Biochemist: How does a binder grip a row of β-strands whose exposed face mixes acidic, basic and aromatic side chains? Burying those charges costs hydration, so they need suitable partners.

Structural biologist: That is the problem at this site on a bacterial OsmC family protein, and our binder is a nanobody. All the structures are computer models and all binding effects are predicted from them, with nothing measured.

Biochemist: The target sequence is: MRTESEHLQSGNKIITDAPIDNEGKGEGFSPTDLVATSLANCMLTIMGIVARRHKVNIDGTRADVEKIMGTEPRRITEIQIEFYFPGNYDSKTKTILEKAALNCPVAKSLAESLQQSIGFNFSDQV

The starting nanobody is: QVQLAESGGGLVQAGGSLRLSCAASGRTSSIVMMGWFRQAPGKERDFVAGIIWRAGDTYYADSVKGRFTITRDNYKNTLYLQMDSLKPEDTAVYYCKGRNRIPGSGKHYDVWGQGTLVTVSS

Where do they meet?

Structural biologist: I number each chain sequentially, without an antibody scheme. The binder's CDR3 lies along the strands, around target E82 and G119. M33 in CDR1 and I52 in CDR2 rest on target Y84, while framework F37 and F47 meet the last residue of the target sequence, V126.

Biochemist: True or false: with V32F and R54Q, the nanobody binds less well than the starting design.

Structural biologist: True, it is predicted to bind far less well, with no reliable pose. Binder V32 in CDR1 rests against target E82, and R54 in CDR2 only grazes target D64 and E66. A phenyl ring may crowd the interface, or losing a positive charge near two acids may hurt. The starting design stays.

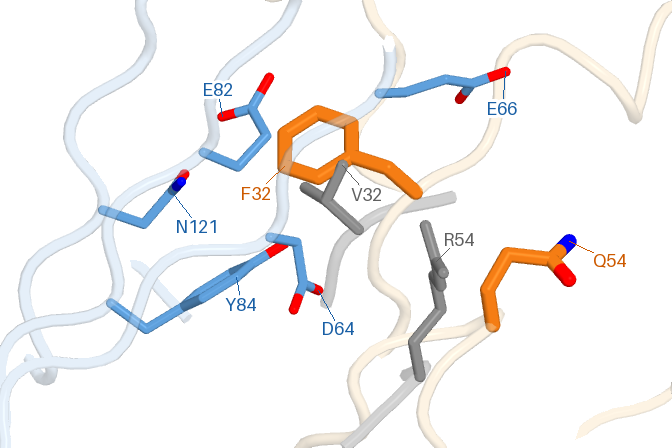
V32F and R54Q near target D64, E66, E82 and Y84, with old side chains gray, new ones orange and target residues blue. These views use one predicted model apiece and draw its polar contacts as dashes; a bond that most other predictions lack is treated as absent in the text.

Biochemist: Would R101Q with G106N, both in CDR3, count as affinity maturation?

Structural biologist: No, predicted affinity erodes sharply, and the complex has no convincing arrangement. Binder R101 lies against target Q80 and forms a salt bridge with E82, which neutral glutamine cannot do. But G106, which skims target S117 to G119, also gains a side chain, so either mutation could be responsible.

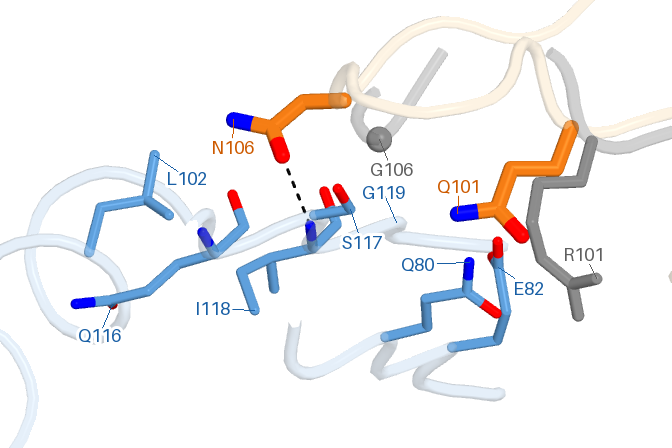
R101Q and G106N beside target Q80, E82 and S117 to G119.

Biochemist: What happens to binding with R101Y and G106S?

Structural biologist: It gets much weaker in the prediction, again without a trustworthy pose. Tyrosine cannot supply the charge that pairs with target E82, and even serine takes more room than glycine. The two effects remain entangled, and we keep the starting design.

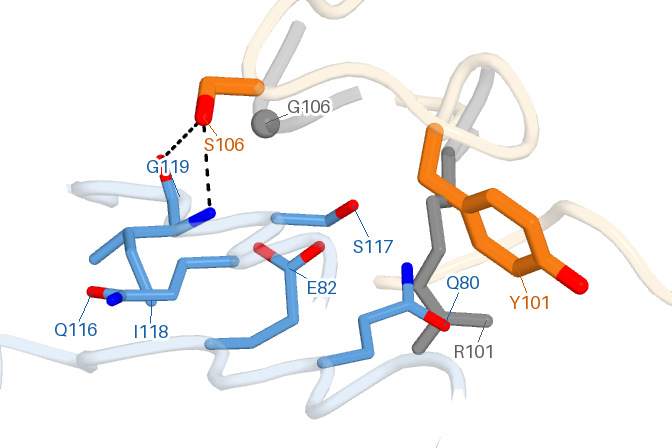
R101Y and G106S beside target Q80, E82 and S117 to G119.

Biochemist: True or false: A55G with G104H weakens binding.

Structural biologist: False, predicted binding improves, making this the best design so far. In CDR3, G104 only brushes target E78, Q115 and S117, whereas H104 hydrogen-bonds to E78 and, through its backbone, to Q115. Binder R99 also gains a hydrogen bond to target Q125. In CDR2, G55 gives up alanine's faint touch on target R62. The histidine is a plausible contributor, though this variant doesn't isolate it.

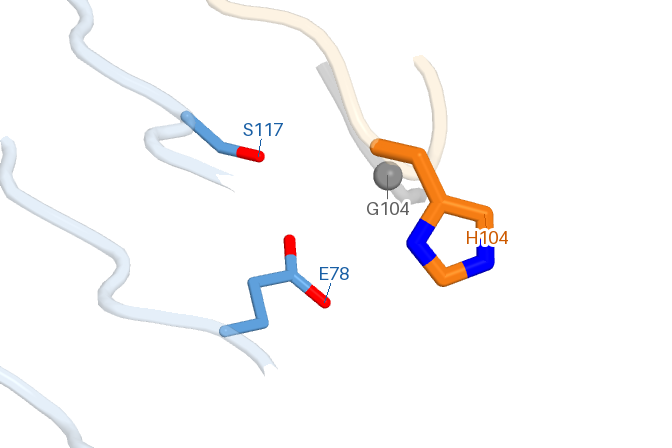
G104H with target E78 and S117.

Biochemist: Building on that design, is G106E an affinity-maturing mutation?

Structural biologist: No, it erodes computed affinity. Glutamate settles against target S117 and I118, which glycine hardly reaches, but binder R99 loses its bond to target Q125. A side chain here may disturb how the rest of CDR3 sits, so G106 stays.

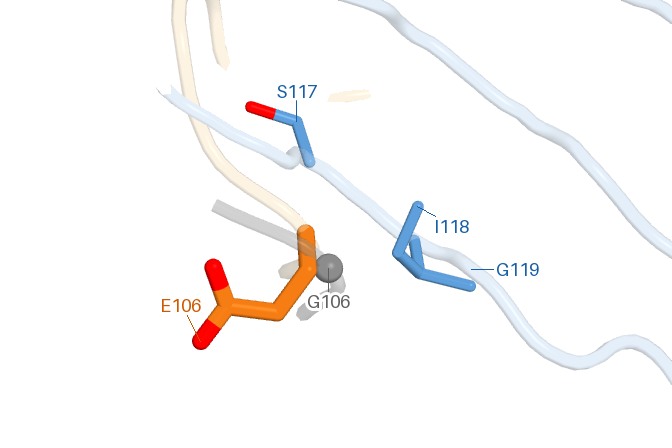
G106E against target S117, I118 and G119.

Biochemist: What if we go with H104Y?

Structural biologist: Predicted binding is roughly unchanged. Tyrosine keeps the backbone bond to target Q115 and leans on E78 instead of hydrogen-bonding to it. Either ring apparently serves, and we keep histidine.

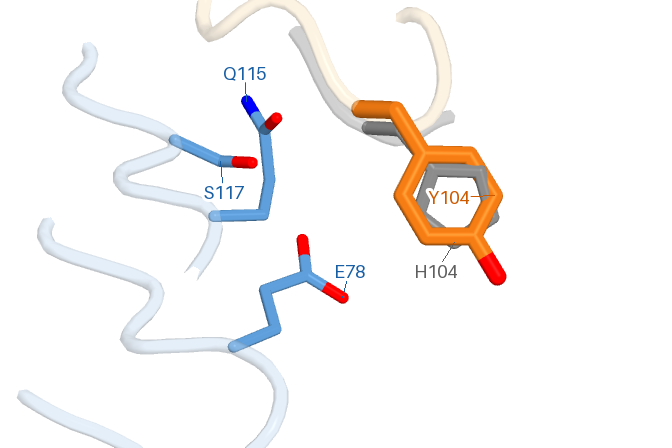
H104Y near target E78, Q115 and S117.

Biochemist: True or false: with G106P, the nanobody falls behind the best design so far.

Structural biologist: True, it is expected to bind less well. Proline only skims target I118 and G119, and the bond from binder R99 to target Q125 again disappears. Since two such different residues both cost something, I suspect the loop needs glycine's small size or backbone freedom.

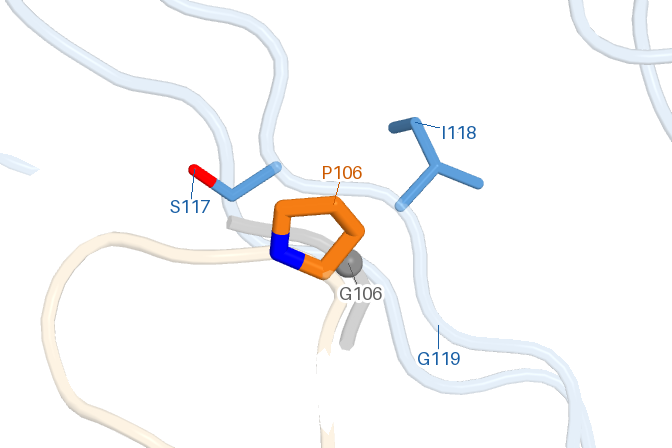
G106P beside target S117, I118 and G119.

Biochemist: Would G50P with D57Y, both in CDR2, mature affinity?

Structural biologist: No, modelled affinity stays flat. P50 presses on target V126, which glycine scarcely touches, and Y57 still lies against target R62 but without aspartate's salt bridge. Binder V32 gains a backbone hydrogen bond to target Y84, while binder M33, F47 and R99 lose contacts with target N121, V126 and F120, respectively. Gains and losses seem to cancel, and neither mutation is kept.

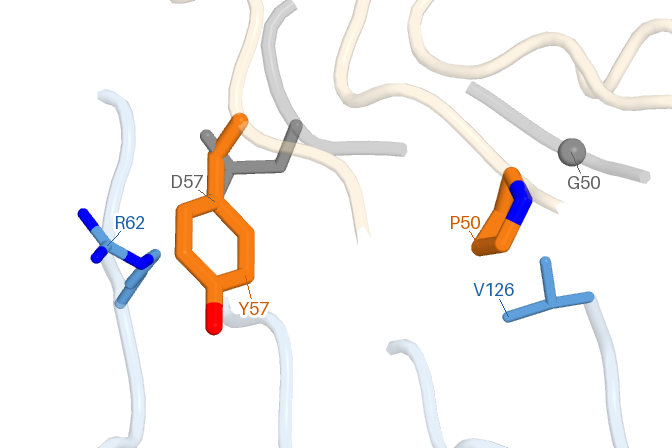
G50P and D57Y with target V126 and R62.

Biochemist: What happens with R99V and G106S?

Structural biologist: Predicted binding gets much weaker, and no dependable pose emerges. From CDR3, R99 hydrogen-bonds to the target's F120 backbone and to N121 and Q125. Valine's short hydrocarbon side chain can make none of those bonds, but replacing G106 could also account for the drop.

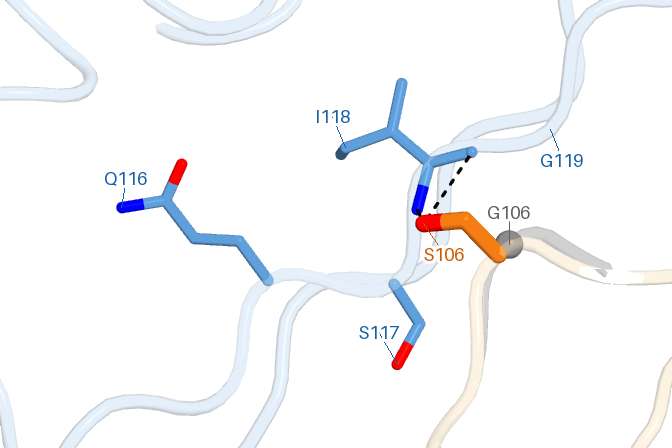
G106S beside target Q116 to G119.

Biochemist: True or false: D57L with G106R binds less well than the best design so far.

Structural biologist: True, far less well by prediction, with the placement uncertain. Leucine cannot form the salt bridge to target R62, and arginine puts a long charged chain where glycine skims the strand. The D57Y variant holds level without that bridge, so I lean toward blaming G106R.

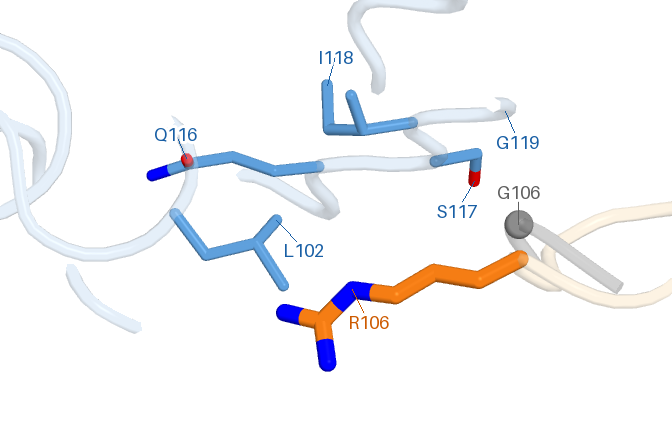
G106R near target L102 and Q116 to G119.

Biochemist: Is V32A with I52V an affinity-maturing change?

Structural biologist: Yes, predicted affinity rises, and this becomes the best design so far. Binder residue 32 trades target E82 for Y84, and V52 keeps isoleucine's contact with that ring. Binder Y59 in CDR2 now hydrogen-bonds to the target's F85 backbone and meets P86 and S123, although binder R99 loses its bond to target Q125. Smaller side chains may let the loops settle closer, but I can't divide the credit.

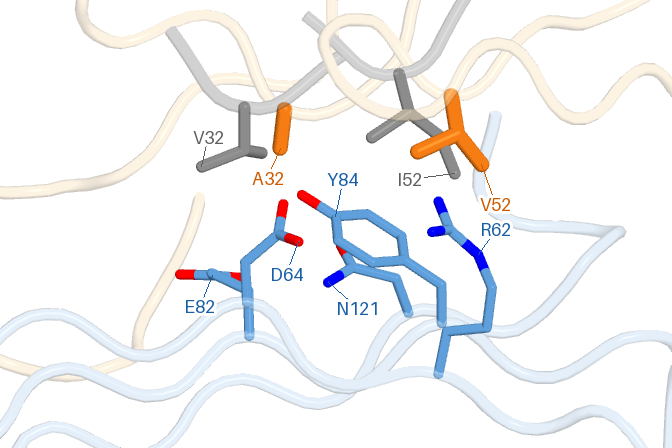
V32A and I52V near target R62, E82 and Y84.

Biochemist: From there, what do Y59F and H108L do to binding?

Structural biologist: They greatly weaken it in the model, leaving no credible pose. Phenylalanine lacks the hydroxyl that can bond to the target's F85 backbone. In CDR3, H108 covers target G119 and hydrogen-bonds to E82 and N121, bonds leucine cannot offer. Either loss could matter, and both original residues stay.

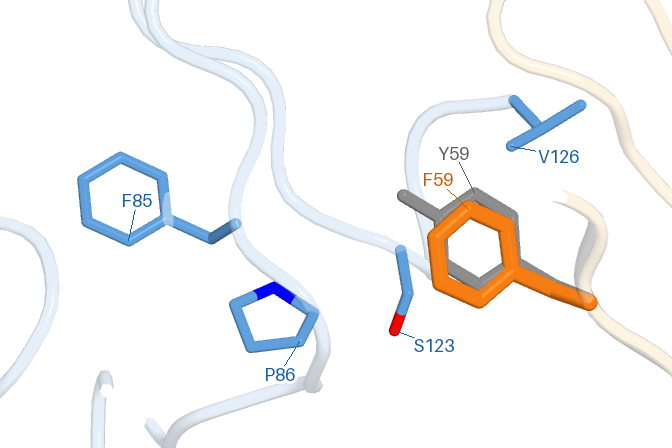
Y59F near target F85, P86, S123 and V126, with the variant laid onto the earlier design's pose.

Biochemist: True or false: G55A with D57E costs affinity.

Structural biologist: True, and the predicted cost is large. Yet E57 preserves the salt bridge to target R62, and the restored alanine just grazes that arginine. Elsewhere, binder A32 leaves target Y84, and K97 in CDR3 loses its hydrogen bond to the target's V126 backbone. The local contacts don't explain so large a drop.

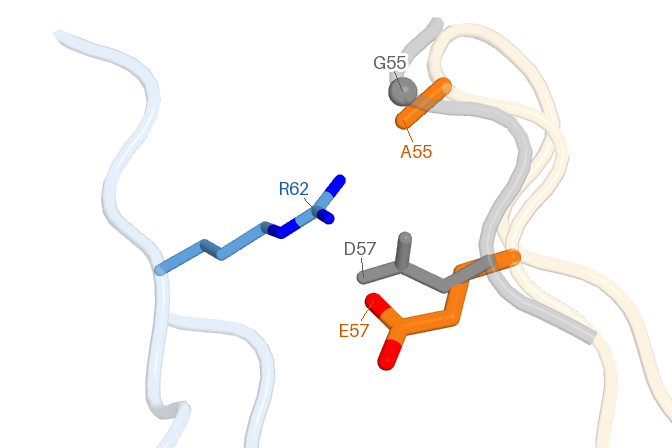
G55A and D57E beside target R62.

Biochemist: Would G106K alone mature affinity?

Structural biologist: No, computed affinity falls steeply. Lysine extends glycine's faint contacts to target L102 and Q116 but gains no firm hold. Acidic, basic and rigid replacements all fare worse, which again suggests a need for glycine itself.

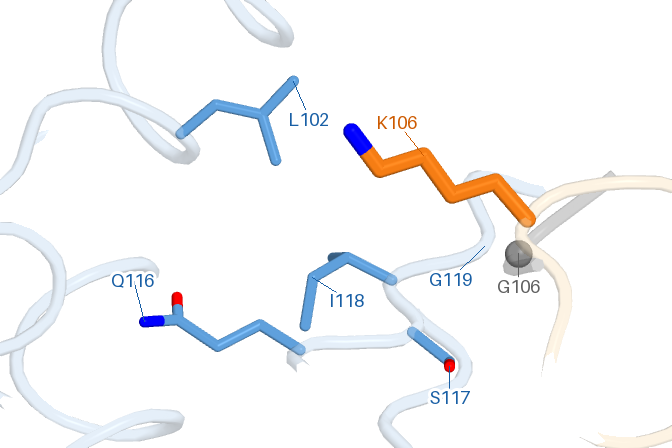
G106K near target L102 and Q116 to G119.

Biochemist: What happens if we go with Y59W?

Structural biologist: Predicted binding improves, giving a new best design so far. Tryptophan gives up tyrosine's contacts with target F85 and P86, hydrogen-bonds to the S123 backbone instead, and still lies against S123 and V126. Binder M33 and R99 both gain contacts with target Q125. A broad ring with a hydrogen-bond donor seems to suit this end of the target.

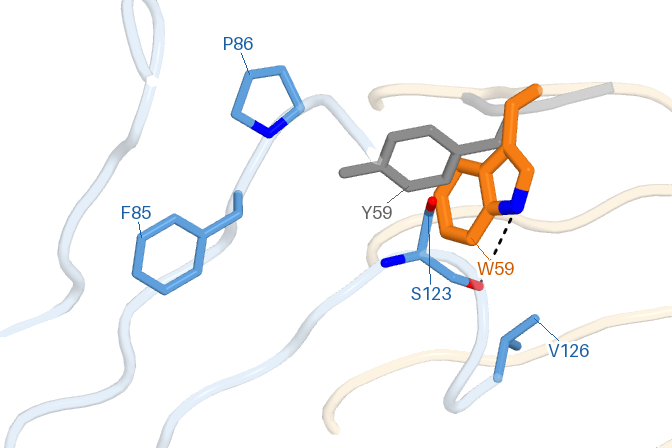
Y59W among target F85, P86, S123 and V126.

Biochemist: True or false: adding K97R and R99K lowers affinity.

Structural biologist: True, it is predicted to fall a long way, and the pose shifts. R97 keeps the bond to the target's V126 backbone but no longer nestles against that residue. K99 bonds only to target N121, losing F120 and Q125. Contacts form with target E66, Q80 and E82, while binder A32 leaves target Y84 and binder M33 leaves target Q125 and V126. Net charge is unchanged, so side-chain shape probably matters. Neither mutation is kept.

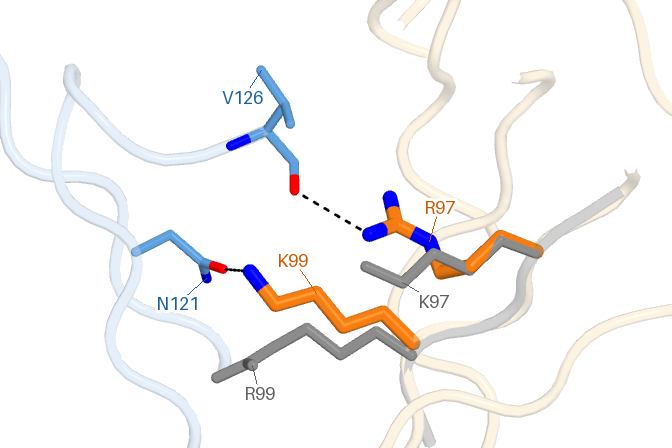
K97R and R99K near target V126 and N121, with the old binder laid onto the new pose.

Biochemist: Does S105T in CDR3 count as affinity-maturing?

Structural biologist: No, expected affinity stays about level. Serine and threonine both just brush target S117. Binder H104 gains a backbone hydrogen bond to that residue, with no clear benefit, so serine stays.

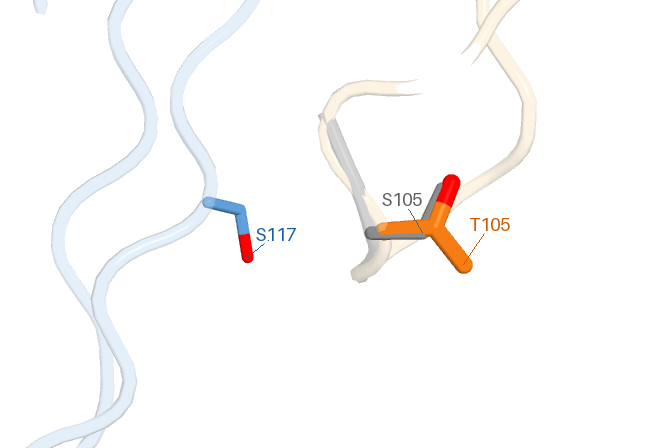
S105T beside target S117.

Biochemist: Which design comes out best overall?

Structural biologist: The one carrying V32A, I52V, A55G, Y59W and G104H. It is predicted to bind far better than the start, with a confidently modelled interface. Its sequence is: QVQLAESGGGLVQAGGSLRLSCAASGRTSSIAMMGWFRQAPGKERDFVAGIVWRGGDTWYADSVKGRFTITRDNYKNTLYLQMDSLKPEDTAVYYCKGRNRIPHSGKHYDVWGQGTLVTVSS

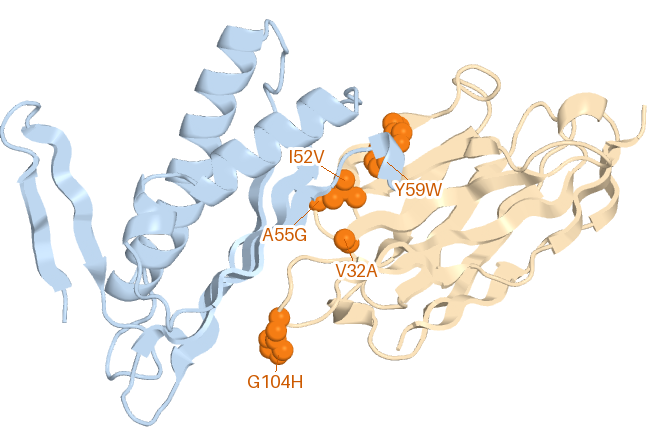
The final complex, with the target pale blue, the binder pale orange and side chains that differ from the start as orange spheres.

Biochemist: So what does this target want from a binder?

Structural biologist: The predictions favor nonpolar cover for target Y84, from compact A32 and V52 alongside M33. Target V126 is met by binder M33, F37, F47 and W59, and tryptophan is preferred to tyrosine at 59.

The polar groups want partners that fit. Binder K97 bonds to the target's V126 backbone, R99 to target F120, N121 and Q125, and H108 to target E82 and N121. Binder R101 lies against target E82, and D57 pairs with target R62, though that bridge may be dispensable. At binder 104, histidine or tyrosine suits target E78.

Above all, the predictions favor keeping glycine at binder 106. They also caution against stripping the polar groups from R99, R101 or H108, enlarging residue 32, or exchanging K97 and R99, though that evidence comes from paired mutations. Here, neither an extra contact nor a conserved charge guarantees that predicted binding holds.